Side-chain replacements in a minibinder for a YlxR domain-containing protein

Our target is a bacterial YlxR domain-containing protein, with this sequence: MANKKIPMRQCVGCRELKPKKDMIRVIKTAAEDEASSQIVLDATGRKNGRGAYVCPNSECLRAAIKNKGLERSLKMPIPKEVYDTLTKEMEKFETR

The binder starts from this sequence: PDAIERILREAGLSGNARRIVRRALERNAHLLRSAEARRMFARLIDRHRRERYSDETKAQSLLLLIIFIRRNQ

Predicted complex (target, then binder):
């Protein structure tokens, strides 16, 4: 049964409002015992950190990369290799 | 050895940011034996030089790349 008051977030790729539960976060989180970060997909909502929401498909992730939405949301330049890995991981979350 | 100092110099890091990134590179010096890893750093440094980021932002990005390479090698 759908919740009447479902939290909504805007996808940084396609720019559409969608239920938070239907999206994947791209988050910047602390690397283990180092003073650094890593950028990962969070499909569970349990990872610590704030980030951007993206529809669980490669088209929206690619759009978010192209429009610099992820870099603006995470406030740092993101290496190309990290983007490539996120893209491969997103393919695992595609439901269609 | 010379790869670490090259990265620090080309990235234009100074002060505390340089010291932090140097230590991370030293702890992970084995990663720099890979030509692929060295190309990744060169590409990121080129971007830093074009985009004129602060030392803090450059350090964050370099540290992130170090961890990424370690996790994916």
């Amino acid at each position: 049964m759908a919740n009447k008051k479902i939290p909504m977030r805007q996808c940084v790729g396609c720019r559409e409002l969608k239920p938070k539960k239907d999206m994947i976060r791209v988050i910047k989180t602390a690397a283990e015992d180092e003073a650094s970060s890593q950028i990962v997909l969070d499909a569970t909502g349990r990872k610590n950190g704030r980030g951007a929401y993206v529809c669980p498909n490669s088209e929206c992730l690619r759009a978010a990369i192209k429009n610099k939405g992820l870099e603006r949301s995470l406030k740092m330049p993101i290496p190309k290799e990290v983007y490539d890995t996120l893209t491969k991981e997103m393919e695992k979350f595609e439901t269609r | 050895p010379d790869a670490i100092e090259r990265i620090l110099r080309e990235a234009g890091l100074s002060g505390n940011a340089r010291r932090i990134v140097r230590r991370a590179l030293e702890r992970n010096a084995h990663l720099l034996r890979s030509a692929e890893a060295r190309r990744m750093f060169a590409r990121l440094i080129d971007r830093h030089r074009r985009e004129r980021y602060s030392d803090e932002t450059k350090a964050q990005s370099l540290l992130l790349l170090i961890i990424f390479i370690r996790r994916n090698q």

All the structures and binding effects we look at are computed, and none has been measured.

We begin with L44R, in the binder's third helix, which is predicted to bind worse than the starting design. The leucine rests against the target's P79, and with arginine there the model cannot place the binder reliably. A charged group is probably a poor partner for the nonpolar proline ring. The starting design remains the parent, the best design so far and the one we build on.

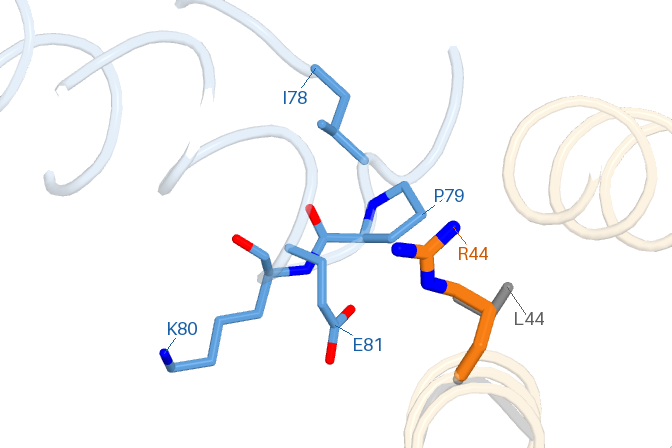
L44R is laid onto the parent's pose beside target residues I78, P79, K80 and E81, with the old side chain in gray, the new one in orange and the target's residues in blue. The close-ups each come from a single predicted structure, whose polar contacts are dashed; the text follows the consensus of the predictions, so the two can differ.

One turn along the same helix, R47Y ranks better. The arginine forms a salt bridge with the target's E71, but also sits near the like charge of its K68. Tyrosine hydrogen-bonds to E71 and keeps the packing on target P77, while the binder's E51 gains a salt bridge to K68 and its R43 and H48 gain packing contacts. Relief of charge repulsion plausibly contributes. This candidate becomes the parent.

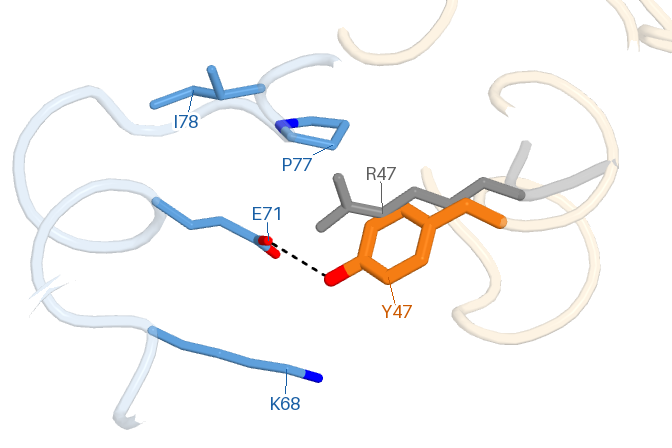
R47Y is shown with target residues K68, E71, P77 and I78.

In the fourth helix, S61G comes out far behind in the prediction. The serine lies against the target's P77 and hydrogen-bonds to its backbone, whereas the glycine candidate has no dependable bound arrangement. Glycine lacks the hydroxyl and also tends to loosen helices, and either could matter. We keep the serine.

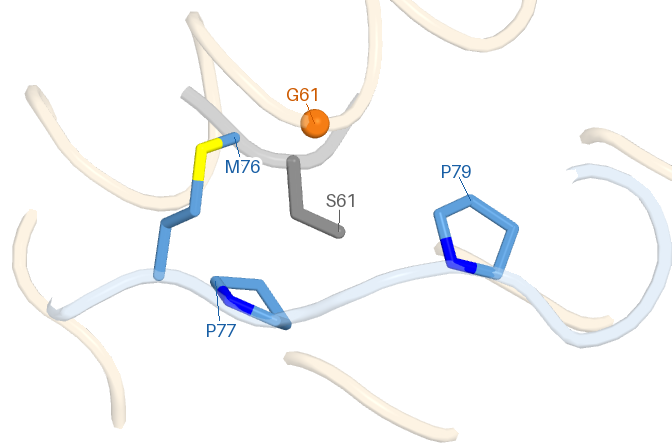
S61G is shown with target residues M76, P77 and P79.

Over in the second helix, I20R is predicted to bind better. Neither side chain holds a steady contact with the target in this comparison, and the binder's L64 loses its packing on target V82, so the contacts do not explain the gain. We carry I20R forward alongside R47Y.

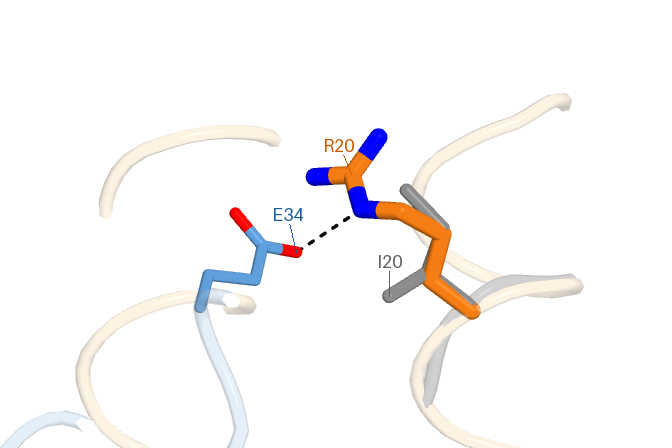
I20R appears with the target's E34.

Now take Y53F, in the loop between the third and fourth helices. It ranks lower than the parent. Both rings lie against the target's P77, but only tyrosine has the hydroxyl that hydrogen-bonds to target E71. Since that group is the only difference between them, the bond appears to be useful, and the tyrosine stays.

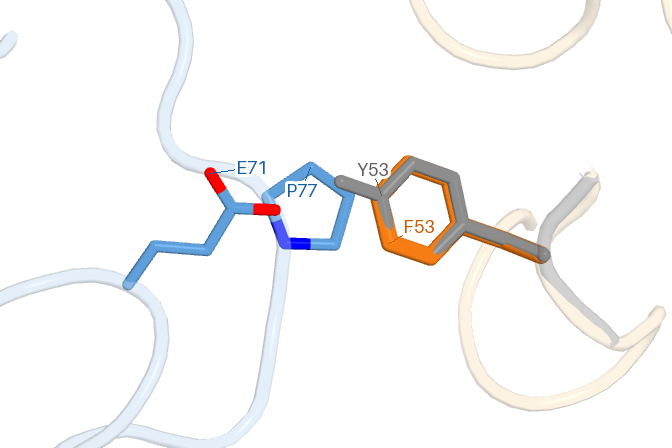
Y53F is drawn with target residues E71 and P77.

R71G, near the end of the fourth helix, is predicted to destabilize the complex greatly. The arginine both leans on the target's Q38 and hydrogen-bonds to it, while glycine makes no lasting contact. This end of the helix seems to need a side chain that reaches the target, and the parent is unchanged.

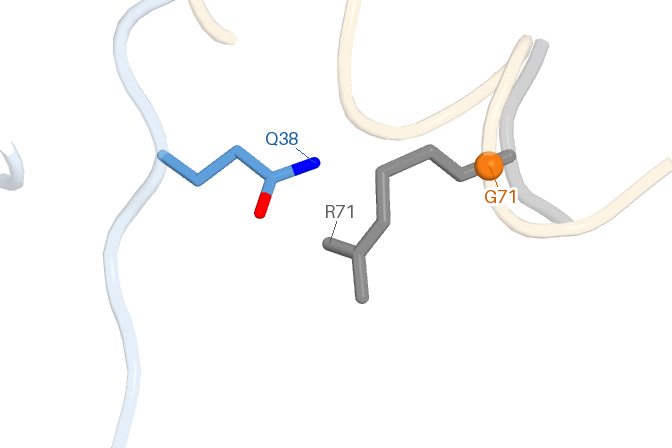
R71G appears with the target's Q38.

Back in the third helix, M40E ranks far worse and is dropped. The methionine lies against the target's E81, and with glutamate the model finds no convincing way to dock the binder. The likely reason is that the replacement puts one negative charge beside another.

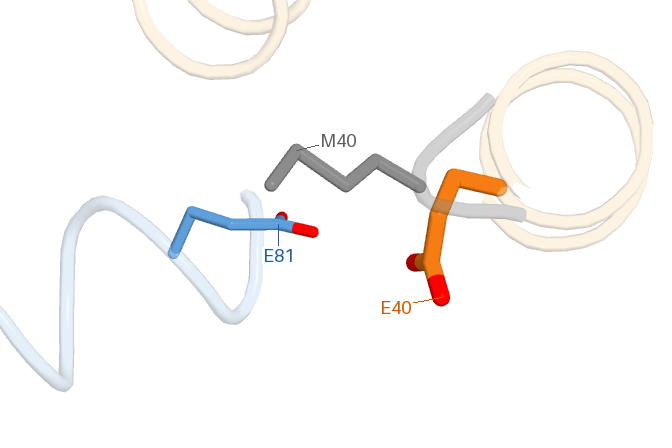
M40E is shown with the target's E81.

At the same position, M40Q comes out behind in the prediction. Glutamine is uncharged and still touches the target's E81, so the contacts alone do not account for the loss. Taken together, the two replacements suggest a preference for a nonpolar side chain, with an extra penalty for negative charge. Methionine stays.

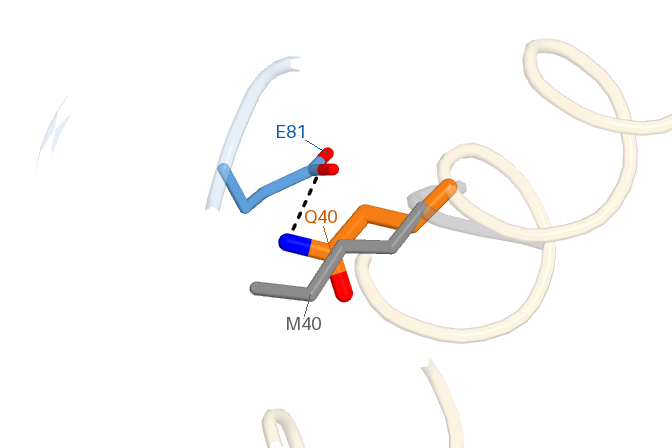
M40Q is shown with the target's E81.

With F68R, in the fourth helix, the candidate is predicted to bind far worse. The phenylalanine covers E81, V82 and T85 on a target helix, and the arginine version yields no trustworthy placement. An acidic neighbor might seem to invite arginine, but this patch apparently prefers a broad nonpolar ring, which we retain.

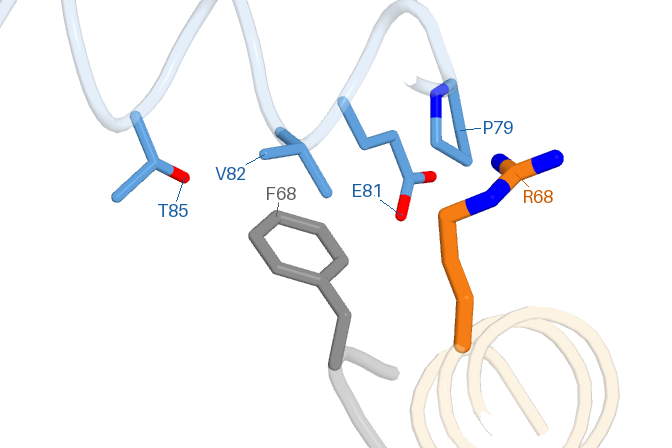
F68R is drawn with target residues P79, E81, V82 and T85.

Next door, I67S is predicted to stabilize the complex greatly. Isoleucine simply rests on A35 in a target loop. Serine hydrogen-bonds to that loop's backbone at A35 and S37 and sits against S36. The binder's R70 also gains hydrogen bonds to A35 and S36, and its L63 now touches A35. A small polar side chain probably lets the loop settle closer and offers its backbone a partner. This is our new parent.

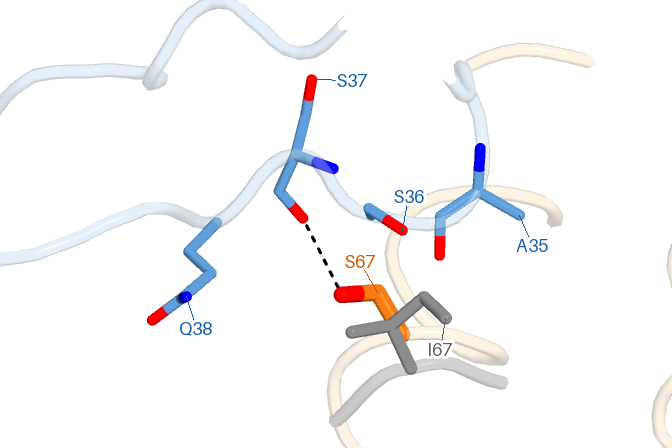
I67S is shown with target residues A35, S36, S37 and Q38.

Returning to the binder's loop, Y53L ranks worse and is set aside. Leucine still meets the target's P77 but gives up both the hydrogen bond and the packing with target E71. The binder's S67 also loses its bond to target A35. As with phenylalanine, nonpolar contact alone seems insufficient here.

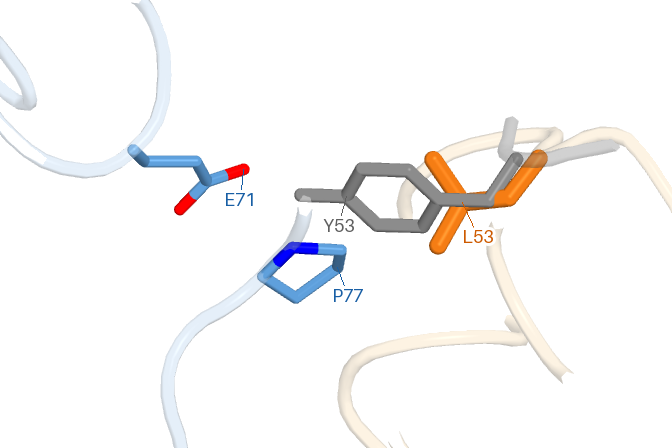
Y53L is drawn with target residues E71 and P77.

L64T, in the fourth helix, ranks about level with the parent. Leucine touches the target's Q38, I39, M76 and P79, and the smaller threonine keeps I39 and M76. Meanwhile the binder's T57 reaches M76 and its Q60 hydrogen-bonds to target E34, which may offset the loss. With no clear gain, leucine remains.

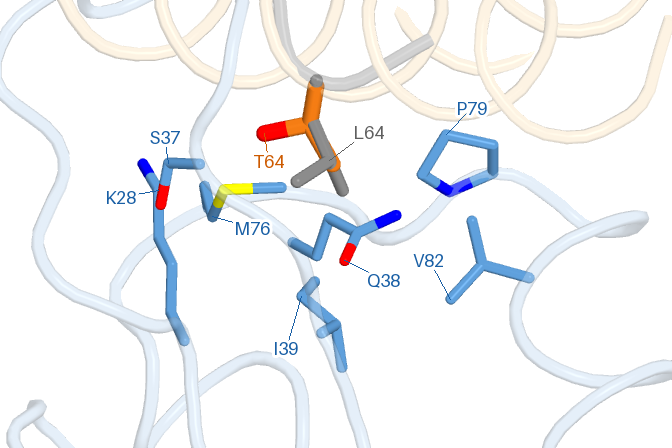
L64T appears among target residues including Q38, I39, M76 and P79.

We now see S61G on the current parent, where it ranks far lower. Glycine only grazes the target's M76, P77 and P79, and the serine's hydrogen bond to the P77 backbone is gone. The binder's Y47 also slips off P77, and its S67 loses the bond to target A35. The serine, which we keep, may therefore help seat other parts of the interface.

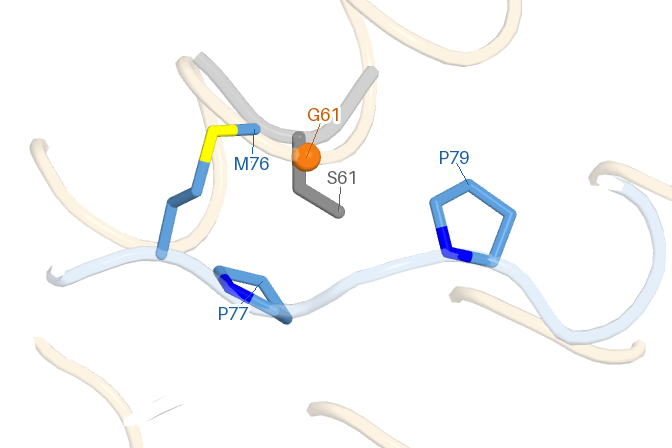
S61G is drawn with target residues M76, P77 and P79.

A turn further along the fourth helix, L65R comes out far behind in the prediction and is not kept. The leucine presses on the target's P79, and the arginine candidate cannot be positioned with confidence. This echoes L44R and suggests that the proline needs nonpolar neighbors from both binder helices.

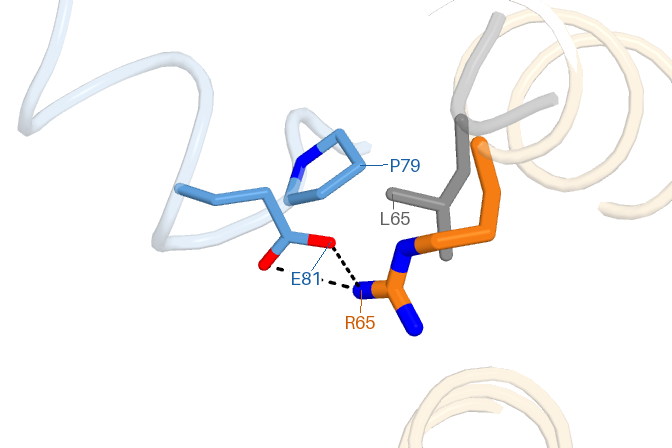
L65R is shown with target residues P79 and E81.

Toward the end of that helix, R70A leaves predicted binding essentially unchanged. The arginine hydrogen-bonds to the target's S36 and the backbone of its A35, while alanine has no steady contact. Those bonds seem to add little overall, perhaps because water can satisfy the same groups. The parent keeps its arginine.

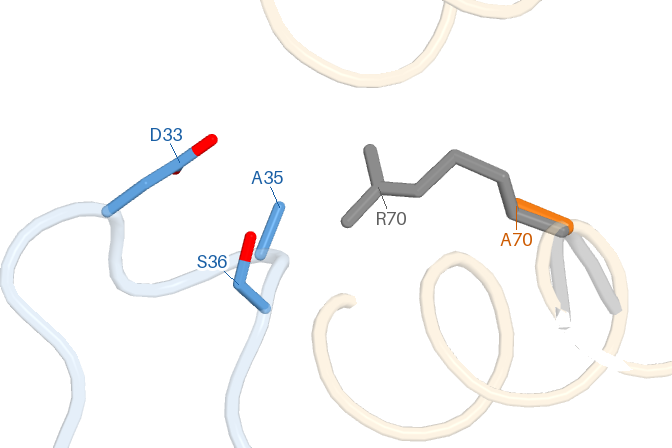
R70A appears with target residues D33, A35 and S36.

S61M, in the same helix, is predicted to bind worse. Methionine spreads over the target's M76, P77 and P79 but cannot make the serine's bond to the P77 backbone. Although the binder's Q60 and F68 gain contacts, its R43 and L44 lose packing and its Y47 loses the bond to target E71. Added bulk apparently does not make up for the hydroxyl, so serine stays.

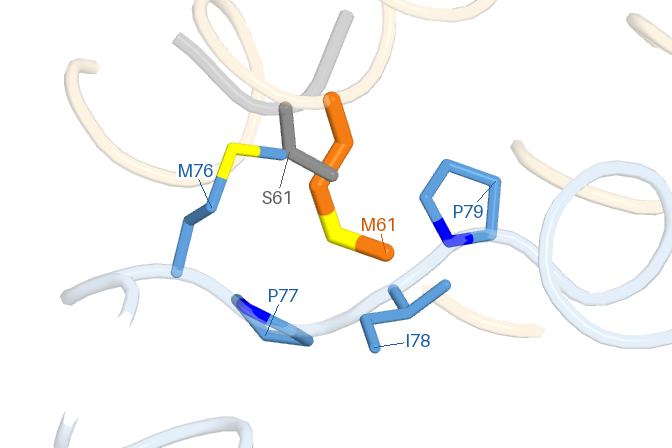
S61M is shown with target residues M76, P77, I78 and P79.

At the tip of the fourth helix, R71H ranks about the same as the parent and is not adopted. Histidine keeps the packing on the target's Q38 without the hydrogen bond, and the binder's S67 shifts a backbone bond from target A35 to S36. Set beside the glycine result, this suggests that contact with Q38 matters more than the bond to it.

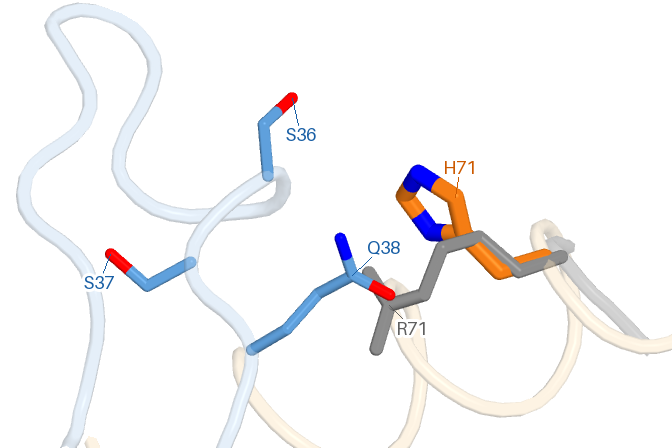
R71H is drawn with target residues S36, S37 and Q38.

One turn back, F68Y ranks lower. Phenylalanine touches the target's E81 and V82, whereas tyrosine keeps only V82. The binder's Q60 and L64 gain packing, but its R43 comes away from target K80. As with arginine, a polar group seems to fit this patch poorly, and phenylalanine remains.

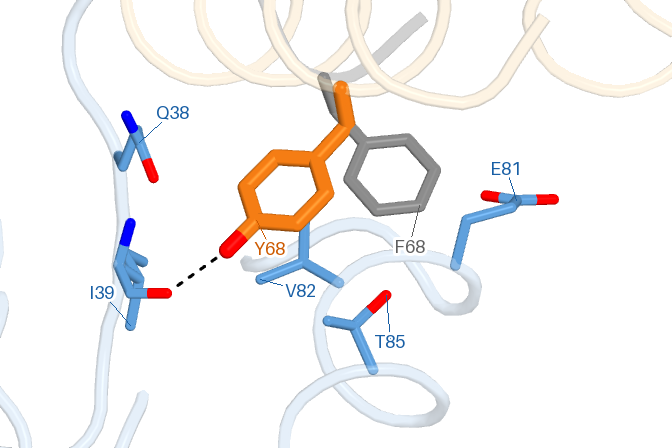
F68Y appears with target residues Q38, I39, E81, V82 and T85.

The best design overall is therefore I20R+R47Y+I67S, which is predicted to bind far better than the start. Here is its sequence: PDAIERILREAGLSGNARRRVRRALERNAHLLRSAEARRMFARLIDYHRRERYSDETKAQSLLLLISFIRRNQ

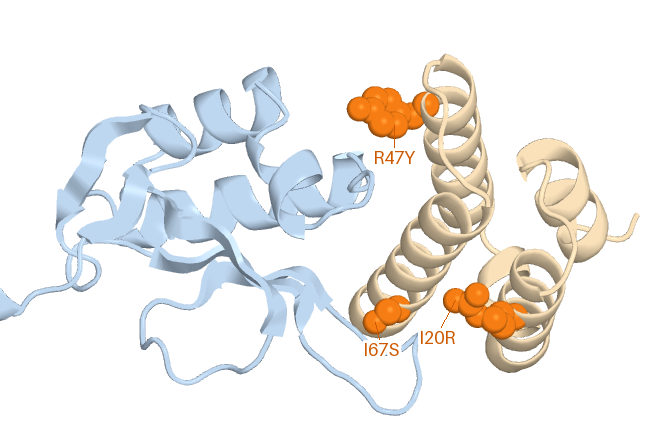
The whole final complex is shown with the target in pale blue, the binder in pale orange and the side chains that differ from the start as orange spheres.

So what does this target want from a binder? The predictions favor nonpolar side chains around its P79 and the helix that follows, supplied by the binder's M40, L44, L65 and F68. Around the target's P77, they favor packing combined with well-placed hydroxyls: a small serine at binder position 61 to meet the backbone, and tyrosines at 47 and 53 to reach target E71.

Along the target loop from A35 to S37, they favor serine at binder position 67, with a side chain at 71 large enough to rest on target Q38. Arginine is also preferred at binder position 20, and in the final model it forms a salt bridge with target E34, though that need not be why it first helps. Binder positions 64 and 70 look more forgiving, tolerating threonine and alanine respectively.

The predictions argue against putting arginine into the binder's nonpolar positions 44, 65 and 68, and against placing like charges beside the target's K68 or E81. On the binder, they also disfavor glycine at 61 or 71, bulk at 61, added polarity at 40 or 68, and losing the hydroxyl at 53.